An aspartate on one of the target's helices sat where charged and nonpolar contacts met: the starting antibody paired it with an arginine and pressed two phenylalanines against it. The target was an immunity protein from the Klebsiella/Raoultella group, and the binder was an antibody Fv. All structures and binding outcomes here were computed, not measured.

Target: MSDIELERFKTMLREESIDDLLTALAYKMPLHRLDPLIIRGRTEHITNSELIESFDRLYKAGILMTGENGQVVKGPKWVEPEFVKTEKYFPHPR

Starting design: VH: QVQLQQSGDDLVKPGASVKLSCKASGYDFTGYQIDWIKQRPGQGLEWIGRILPQNGQTYYNEIFKGKATLTVDISSSTAYIQLSSLSSEDSAVYFCARGIQFFHALLYWGQGTSVTVSS VL: DIQMTQSPASLSASVGETVTITCRTSGDIDNALAWYQQKQGKSPQLLVYNADRLMDGVPSRFSGSGSVTQYTLKISSLQPEDFGNYYCQHYNPRTSTFGGGTKVEIK

A model of the two together, with the target as the first chain:
Amino acid sequence: MSDIELERFKTMLREESIDDLLTALAYKMPLHRLDPLIIRGRTEHITNSELIESFDRLYKAGILMTGENGQVVKGPKWVEPEFVKTEKYFPHPR
Amino acid sequence: QVQLQQSGDDLVKPGASVKLSCKASGYDFTGYQIDWIKQRPGQGLEWIGRILPQNGQTYYNEIFKGKATLTVDISSSTAYIQLSSLSSEDSAVYFCARGIQFFHALLYWGQGTSVTVSS
Amino acid sequence: DIQMTQSPASLSASVGETVTITCRTSGDIDNALAWYQQKQGKSPQLLVYNADRLMDGVPSRFSGSGSVTQYTLKISSLQPEDFGNYYCQHYNPRTSTFGGGTKVEIK
Repeated sequence: MSDIELERFKTMLREESIDDLLTALAYKMPLHRLDPLIIRGRTEHITNSELIESFDRLYKAGILMTGENGQVVKGPKWVEPEFVKTEKYFPHPR
Repeated sequence: QVQLQQSGDDLVKPGASVKLSCKASGYDFTGYQIDWIKQRPGQGLEWIGRILPQNGQTYYNEIFKGKATLTVDISSSTAYIQLSSLSSEDSAVYFCARGIQFFHALLYWGQGTSVTVSS
Repeated sequence: DIQMTQSPASLSASVGETVTITCRTSGDIDNALAWYQQKQGKSPQLLVYNADRLMDGVPSRFSGSGSVTQYTLKISSLQPEDFGNYYCQHYNPRTSTFGGGTKVEIK
């Protein structure tokens, strides 16, 4: 990852909502790695309750769900977050 | 509020079976796995197994295969453990627990059910 | 299968001392480890998950650390309410394993 790409990734972690970060990332990586990534990426203290409540909201909304092997997968109402759709942090070259 | 309410304590005879219940409330029962844990008097925690209510998928600690059977009733939001061929070694407190959604660290615990196998 | 070795099995310490409990694993568990406190007659309470993430409301004198195969729970400035049993737990989506436990007694 280039220095520019790394800085954009850090900015994304810092600035996007926890709900949108979980929507974009929770089905792609192990949750025990995602939690510290979000915690270290934010400038404010993130409580356990804030992360748990965000995850519960996404489950209730059908955006995320539990797969057959106990992993997090996309739910039937999963929708790509706006920052991903618009390529806010990782635009295509040219 | 997430709550796990377990059934009352049981006194049972050797060789019998018992079925313990764990009623969940305050969350979407089908979205979260339920773990069962055994603790003999004065002893440590022993993981029995896990069930995903959505599809009934189970995982067992090998030493409890044939001893414990995990089931759920989605309509009542209740998880069950059935213990067969009871002996004095099965006298213990049995807990149900639910993890944090993105970890299987066990945040929410039932109060425990004491099973006593009479000699 | 991952084997968990928790040590010591028991310890005795005075109020104000610092104590350390260790959990060693037979293979790399990628920080998927929790610590619990259990008072007599009560359900266990989660203190730490993901090796070092302290639960909300747990006093800051508790801390978790470690990586790969060796993990520790540290209790700085031990208080009378800290006596009880402590357990480590390795977890993954399919299975869990508890350590054998450590009884902490106050002198």

Numbering runs sequentially along each chain. Binder residues are labelled VH or VL, and unlabelled residues belong to the target. The parent is the best design at each stage.

## Candidate 1

VH Q54→L + VH Q57→K + VL M55→V replaced a glutamine grazing M65 and T66, another grazing E68, and a methionine resting on N48. All told, the variant was predicted to bind no differently. VH K57 and VH Y59 gained hydrogen bonds to N69, while VL V55 only brushed N48, so small gains and losses may have cancelled.

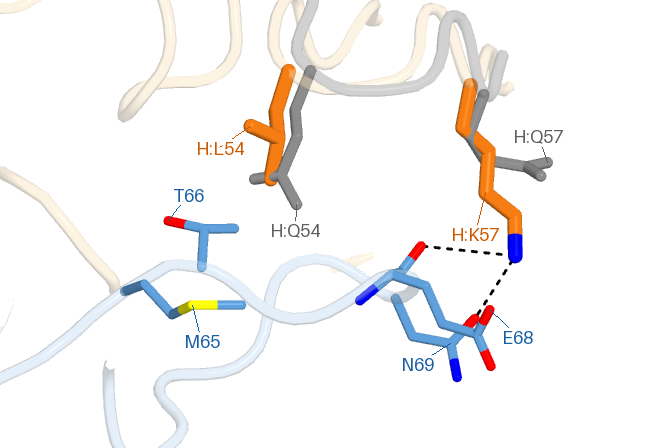
VH Q57→K and VH Q54→L near M65, T66, E68 and N69, with old side chains gray, new ones orange and target residues blue. Here and below, any dashes link polar atoms that lie close in one sampled model; the text counts only contacts that most of the models share.

## Candidate 2

Before VH G31→N + VH Q101→L + VL M55→H, the glycine's backbone hydrogen-bonded to T66, the glutamine lay against F55 and bonded to Y59, and the methionine met N48. In terms of predicted binding, the mutations left the binder on par with the parent. VH N31 settled against Y59, perhaps compensating as the other two positions lost most of their contact.

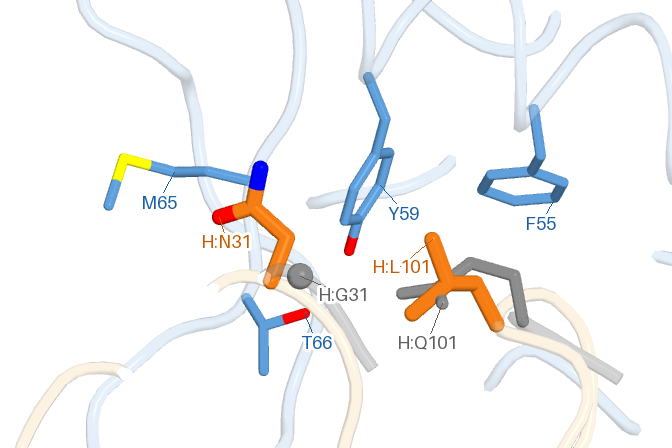
VH Q101→L and VH G31→N with F55, Y59, M65 and T66.

## Candidate 3

VH N55→R + VH Q101→F + VL D56→Y replaced an asparagine grazing E68, the glutamine on F55 and Y59, and an aspartate hydrogen-bonded to N48 and S49. For this variant, binding was expected to be weaker than the parent's. The complex could not be modelled reliably, so contacts offered no explanation.

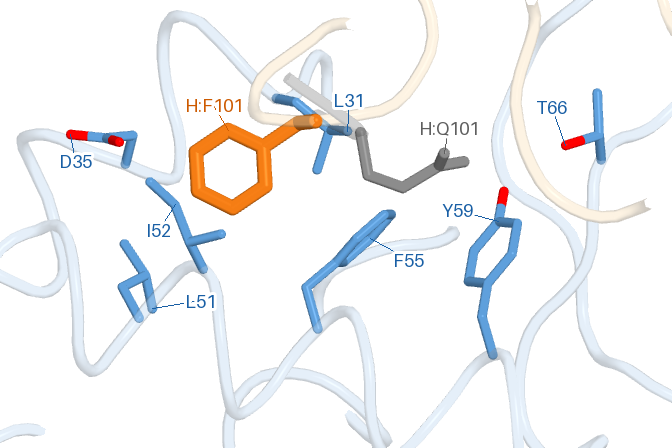
VH Q101→F with L31, F55, Y59 and neighboring target residues.

## Candidate 4

VH I34→M + VH I100→H + VH F102→Y changed one residue without steady target contact and two in CDR-H3: an isoleucine on I52 and a phenylalanine on L31, D35 and F55. Of the two, parent and variant, the better predicted binder was the variant, which became the parent.

VH H100 lay against F55 and hydrogen-bonded to D56. VH Y102 kept the old ring's contacts, reached L22 and L51, and bonded to D35. Rings that donate hydrogen bonds plausibly suited a nonpolar patch edged by aspartates, though no mutation could be credited alone.

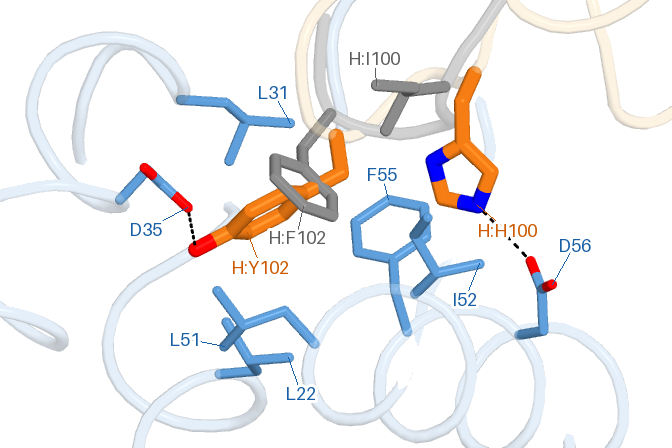
VH F102→Y and VH I100→H with L22, L31, D35, L51, I52, F55 and D56.

## Candidate 5

VL N50→H replaced an asparagine resting against H32. Basically, it pushed predicted binding downward. The histidine touched both H32 and D35, so lost contact did not explain the drop; the larger ring may have crowded the aspartate.

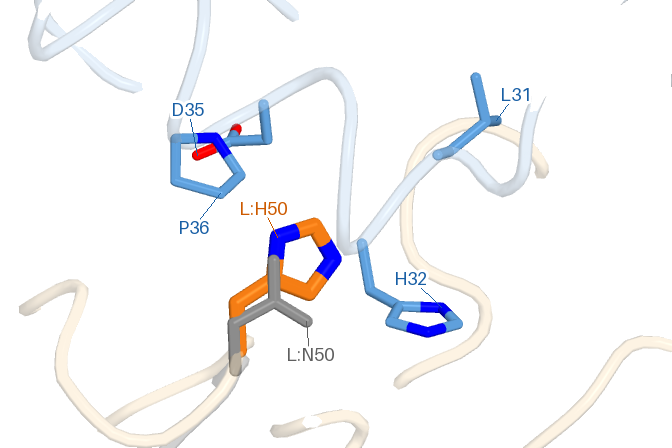
VL N50→H with L31, H32, D35 and P36.

## Candidate 6

VH Y102→R replaced the tyrosine that bonded to D35 amid L22, L31, L51 and F55. Variant versus parent in predicted binding: a large advantage to the parent. The arginine formed a salt bridge with D35, but VL R53 lost its own. The new charge probably competed for that aspartate and was costly to bury among leucines.

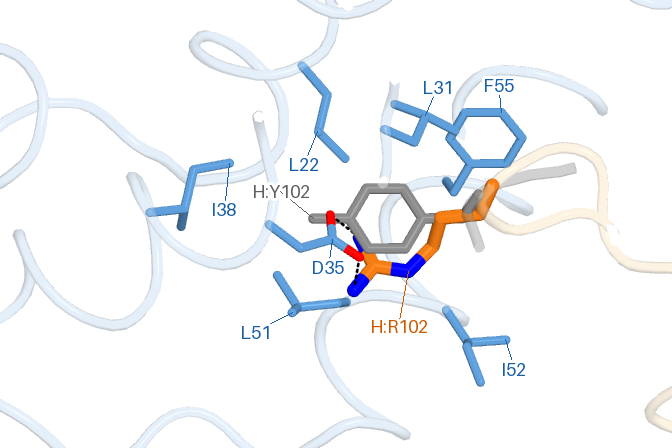
VH Y102→R with target residues including L31, D35, L51 and F55.

## Candidate 7

VH Q101→F + VH Y102→R + VL R53→Q altered a glutamine now only skimming the target, the same tyrosine, and the arginine contacting D35, I39 and I46. All told, the variant was predicted to bind far more weakly. No dependable structure emerged, but VH Y102→R had been damaging alone and may have sufficed here.

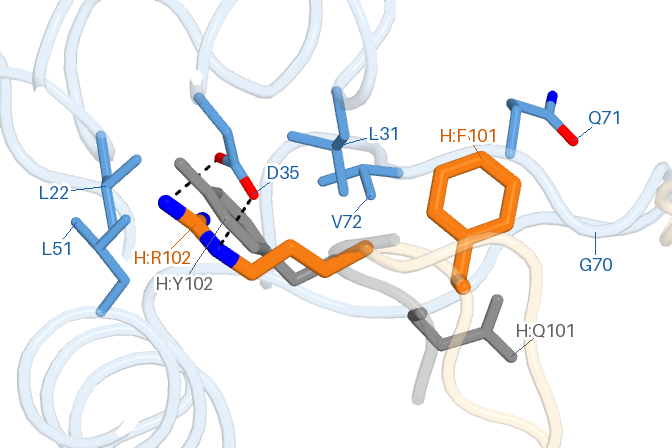
VH Y102→R and VH Q101→F with target residues including L31, D35 and G70.

## Candidate 8

VH F103→G removed a ring lying against I52. In terms of modelled binding, this left the binder level with the parent. Glycine made no lasting contact, while small contacts appeared elsewhere with T66 and N69. The ring seemed dispensable.

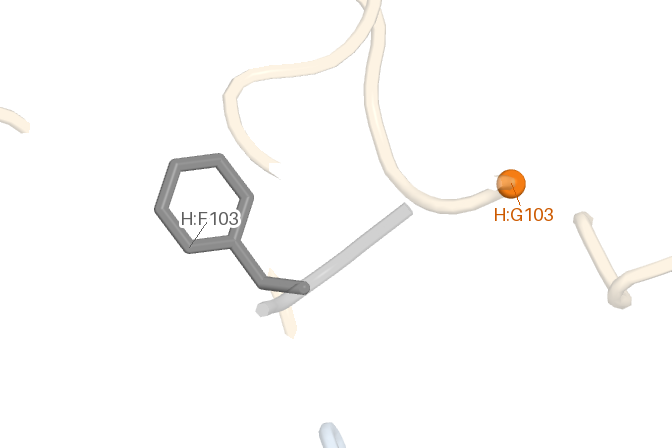
VH F103→G, with the old binder laid onto the new pose and no target residue near enough to draw.

## Candidate 9

VH Q33→D + VH H100→S + VH Q101→P replaced a glutamine bonded to the G70 backbone, the histidine on F55 and D56, and the skimming glutamine. For this variant, binding was expected to be far weaker than the parent's. Its placement on the target was uncertain, leaving the cause unresolved.

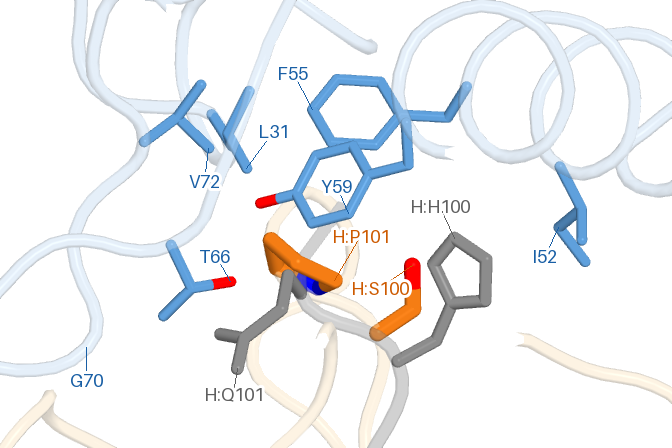
VH Q101→P and VH H100→S with target residues including I52, F55 and Y59.

## Candidate 10

VH Y102→L again replaced the tyrosine spanning D35 and the nonpolar patch. Of the two, parent and variant, neither was the clearly better predicted binder. Leucine kept only the L51 contact. Set beside the arginine result, this suggested that nonpolar character mattered more here than bonding to D35.

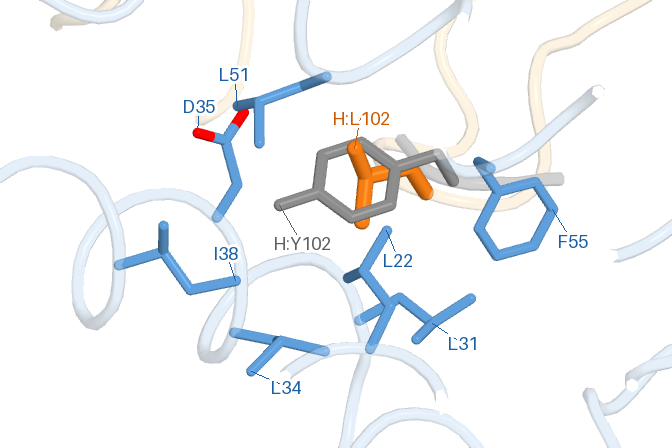
VH Y102→L with target residues including L31, D35, L51 and F55.

## Candidate 11

VL D30→E + VL D52→N + VL D56→T changed three aspartates: the first held H32 and R33, the second had no steady contact, and the third bonded to N48 and S49. Basically, the mutations lowered predicted binding. VL T56 still bonded to both partners, but VL E30 lost the R33 salt bridge and merely grazed H32. That loss, or the reduced negative charge, may have been responsible.

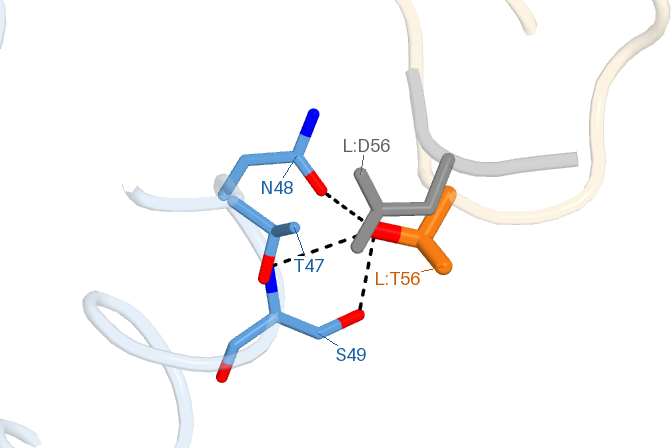
VL D56→T with T47, N48 and S49.

## Candidate 12

VL D56→H changed only the aspartate bonded to N48 and S49. Variant versus parent in computed binding: advantage to the parent. Histidine kept a backbone bond to N48 and leaned on S49, but the side-chain hydrogen bonds vanished. These target residues begin a helix, where exposed backbone NH groups likely favored a small, negatively charged acceptor.

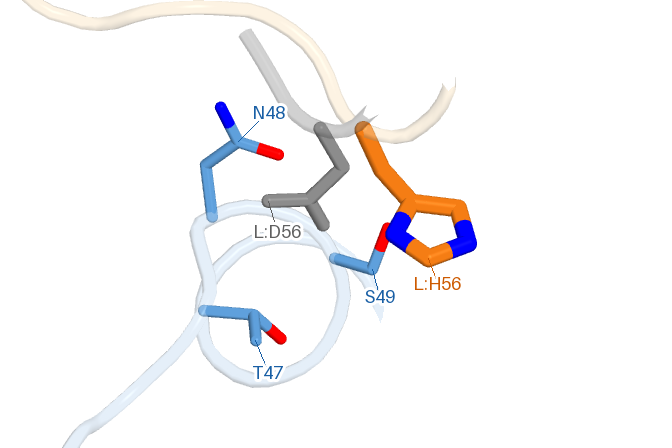
VL D56→H with T47, N48 and S49.

## Candidate 13

VH Y102→N + VH F103→W + VL L54→Y replaced the tyrosine in the nonpolar patch, the phenylalanine on I52 and a leucine grazing N48. All told, the variant was predicted to bind more weakly. VH N102 moved to Y59 and T66, VH W103 met P30 and L31, and VH H100 left F55. The loop had apparently slipped from much of the patch.

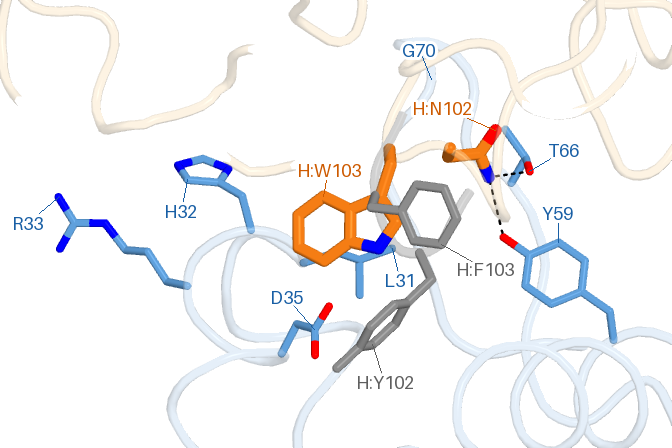
VH Y102→N and VH F103→W near L31, Y59 and T66, with the old binder laid onto the new pose.

## Candidate 14

VH Q101→P alone replaced the glutamine that skimmed L31, Y59, T66 and G70. In terms of predicted binding, it made the binder superior to the parent, and it was carried forward. Proline nestled against F55 and Y59, probably adding nonpolar contact while stiffening the loop. Its companions in candidate 9 had presumably masked this benefit.

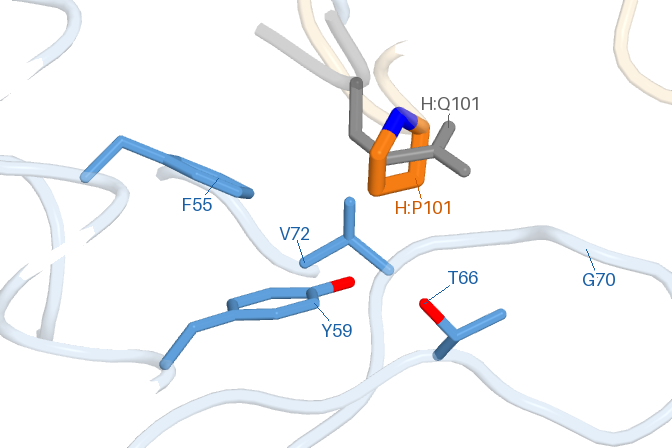
VH Q101→P with F55, Y59, T66, G70 and V72.

## Candidate 15

VH F103→W + VL D30→N + VL R53→L replaced a ring now touching L31, L51, I52 and F55, an aspartate bonded to H32, and the arginine paired with D35. For this variant, expected binding was far weaker than the parent's. VH W103 hydrogen-bonded to D35, but the salt bridge disappeared, as did the bond from VH H100 to D56. Those losses plausibly outweighed the gain.

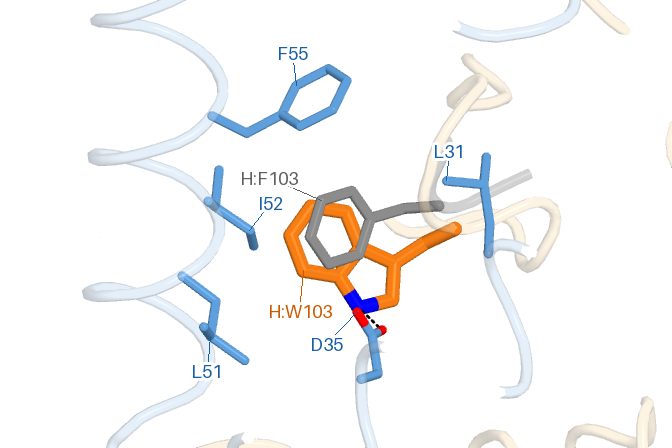
VH F103→W with L31, D35, L51, I52 and F55.

## Candidate 16

VH Q57→N + VH F103→V + VL A32→V changed that same ring in the nonpolar patch and two residues lacking steady contacts. Of the two designs, the better predicted binder by far was the variant, which became the parent.

VH N57 bonded to the E68 backbone, VH V103 touched I52, and VL V32 met H32. VH H100 also reached I52, and VH Y102 bonded to D35 once more. The smaller residue at VH 103 may have let the loop settle, but the three contributions were not separated.

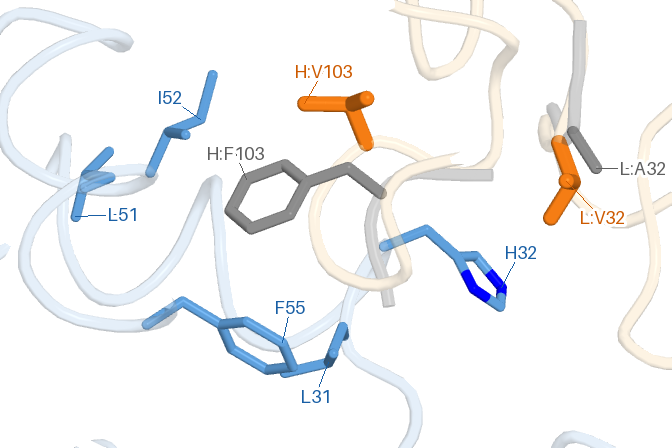
VH F103→V and VL A32→V with L31, H32, L51, I52 and F55.

## Candidate 17

VH Q54→N + VH H100→S + VL P93→N replaced a glutamine bonded to the T66 backbone, the histidine on I52, F55 and D56, and a proline against G70. Basically, the mutations pushed predicted binding downward. VL N93 still touched G70, but VH N54 lost its bond and VH S100 made no steady contact, probably because both were too short.

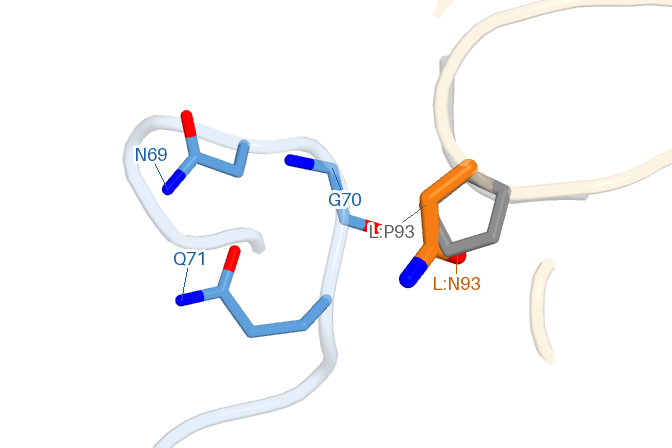
VL P93→N with N69, G70 and Q71.

## What the predictions favored

Candidate 16 was the best overall, with a confidently modelled interface and far better predicted binding than the start. It carried VH I34→M + VH Q57→N + VH I100→H + VH Q101→P + VH F102→Y + VH F103→V + VL A32→V.

Final design: VH: QVQLQQSGDDLVKPGASVKLSCKASGYDFTGYQMDWIKQRPGQGLEWIGRILPQNGNTYYNEIFKGKATLTVDISSSTAYIQLSSLSSEDSAVYFCARGHPYVHALLYWGQGTSVTVSS VL: DIQMTQSPASLSASVGETVTITCRTSGDIDNVLAWYQQKQGKSPQLLVYNADRLMDGVPSRFSGSGSVTQYTLKISSLQPEDFGNYYCQHYNPRTSTFGGGTKVEIK

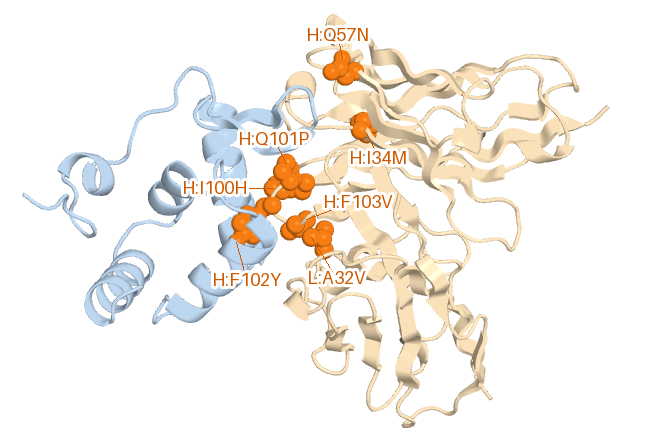
The final complex, with the target pale blue, the binder pale orange and side chains differing from the start as orange spheres.

The predictions favored a CDR-H3 fitted to the nonpolar surface of L31, L51, I52, F55 and Y59. That meant a hydrogen-bonding ring at VH 100 to reach D56, proline at VH 101, and tyrosine or leucine at VH 102, with a small valine sufficient at VH 103. Around this core, the best design kept VL R53 paired with D35, VL D30 and VL V32 against H32, VL D56 capping the helix at N48 and S49, and VH N57 bonded to E68.

The clearest things to avoid were arginine at VH 102 and histidine at VL 50 or VL 56, each unfavorable alone. Serine at VH 100, phenylalanine at VH 101, tryptophan at VH 103 and replacement of VL D30 or VL R53 also accompanied weaker predicted binding, although they were tested only in combination.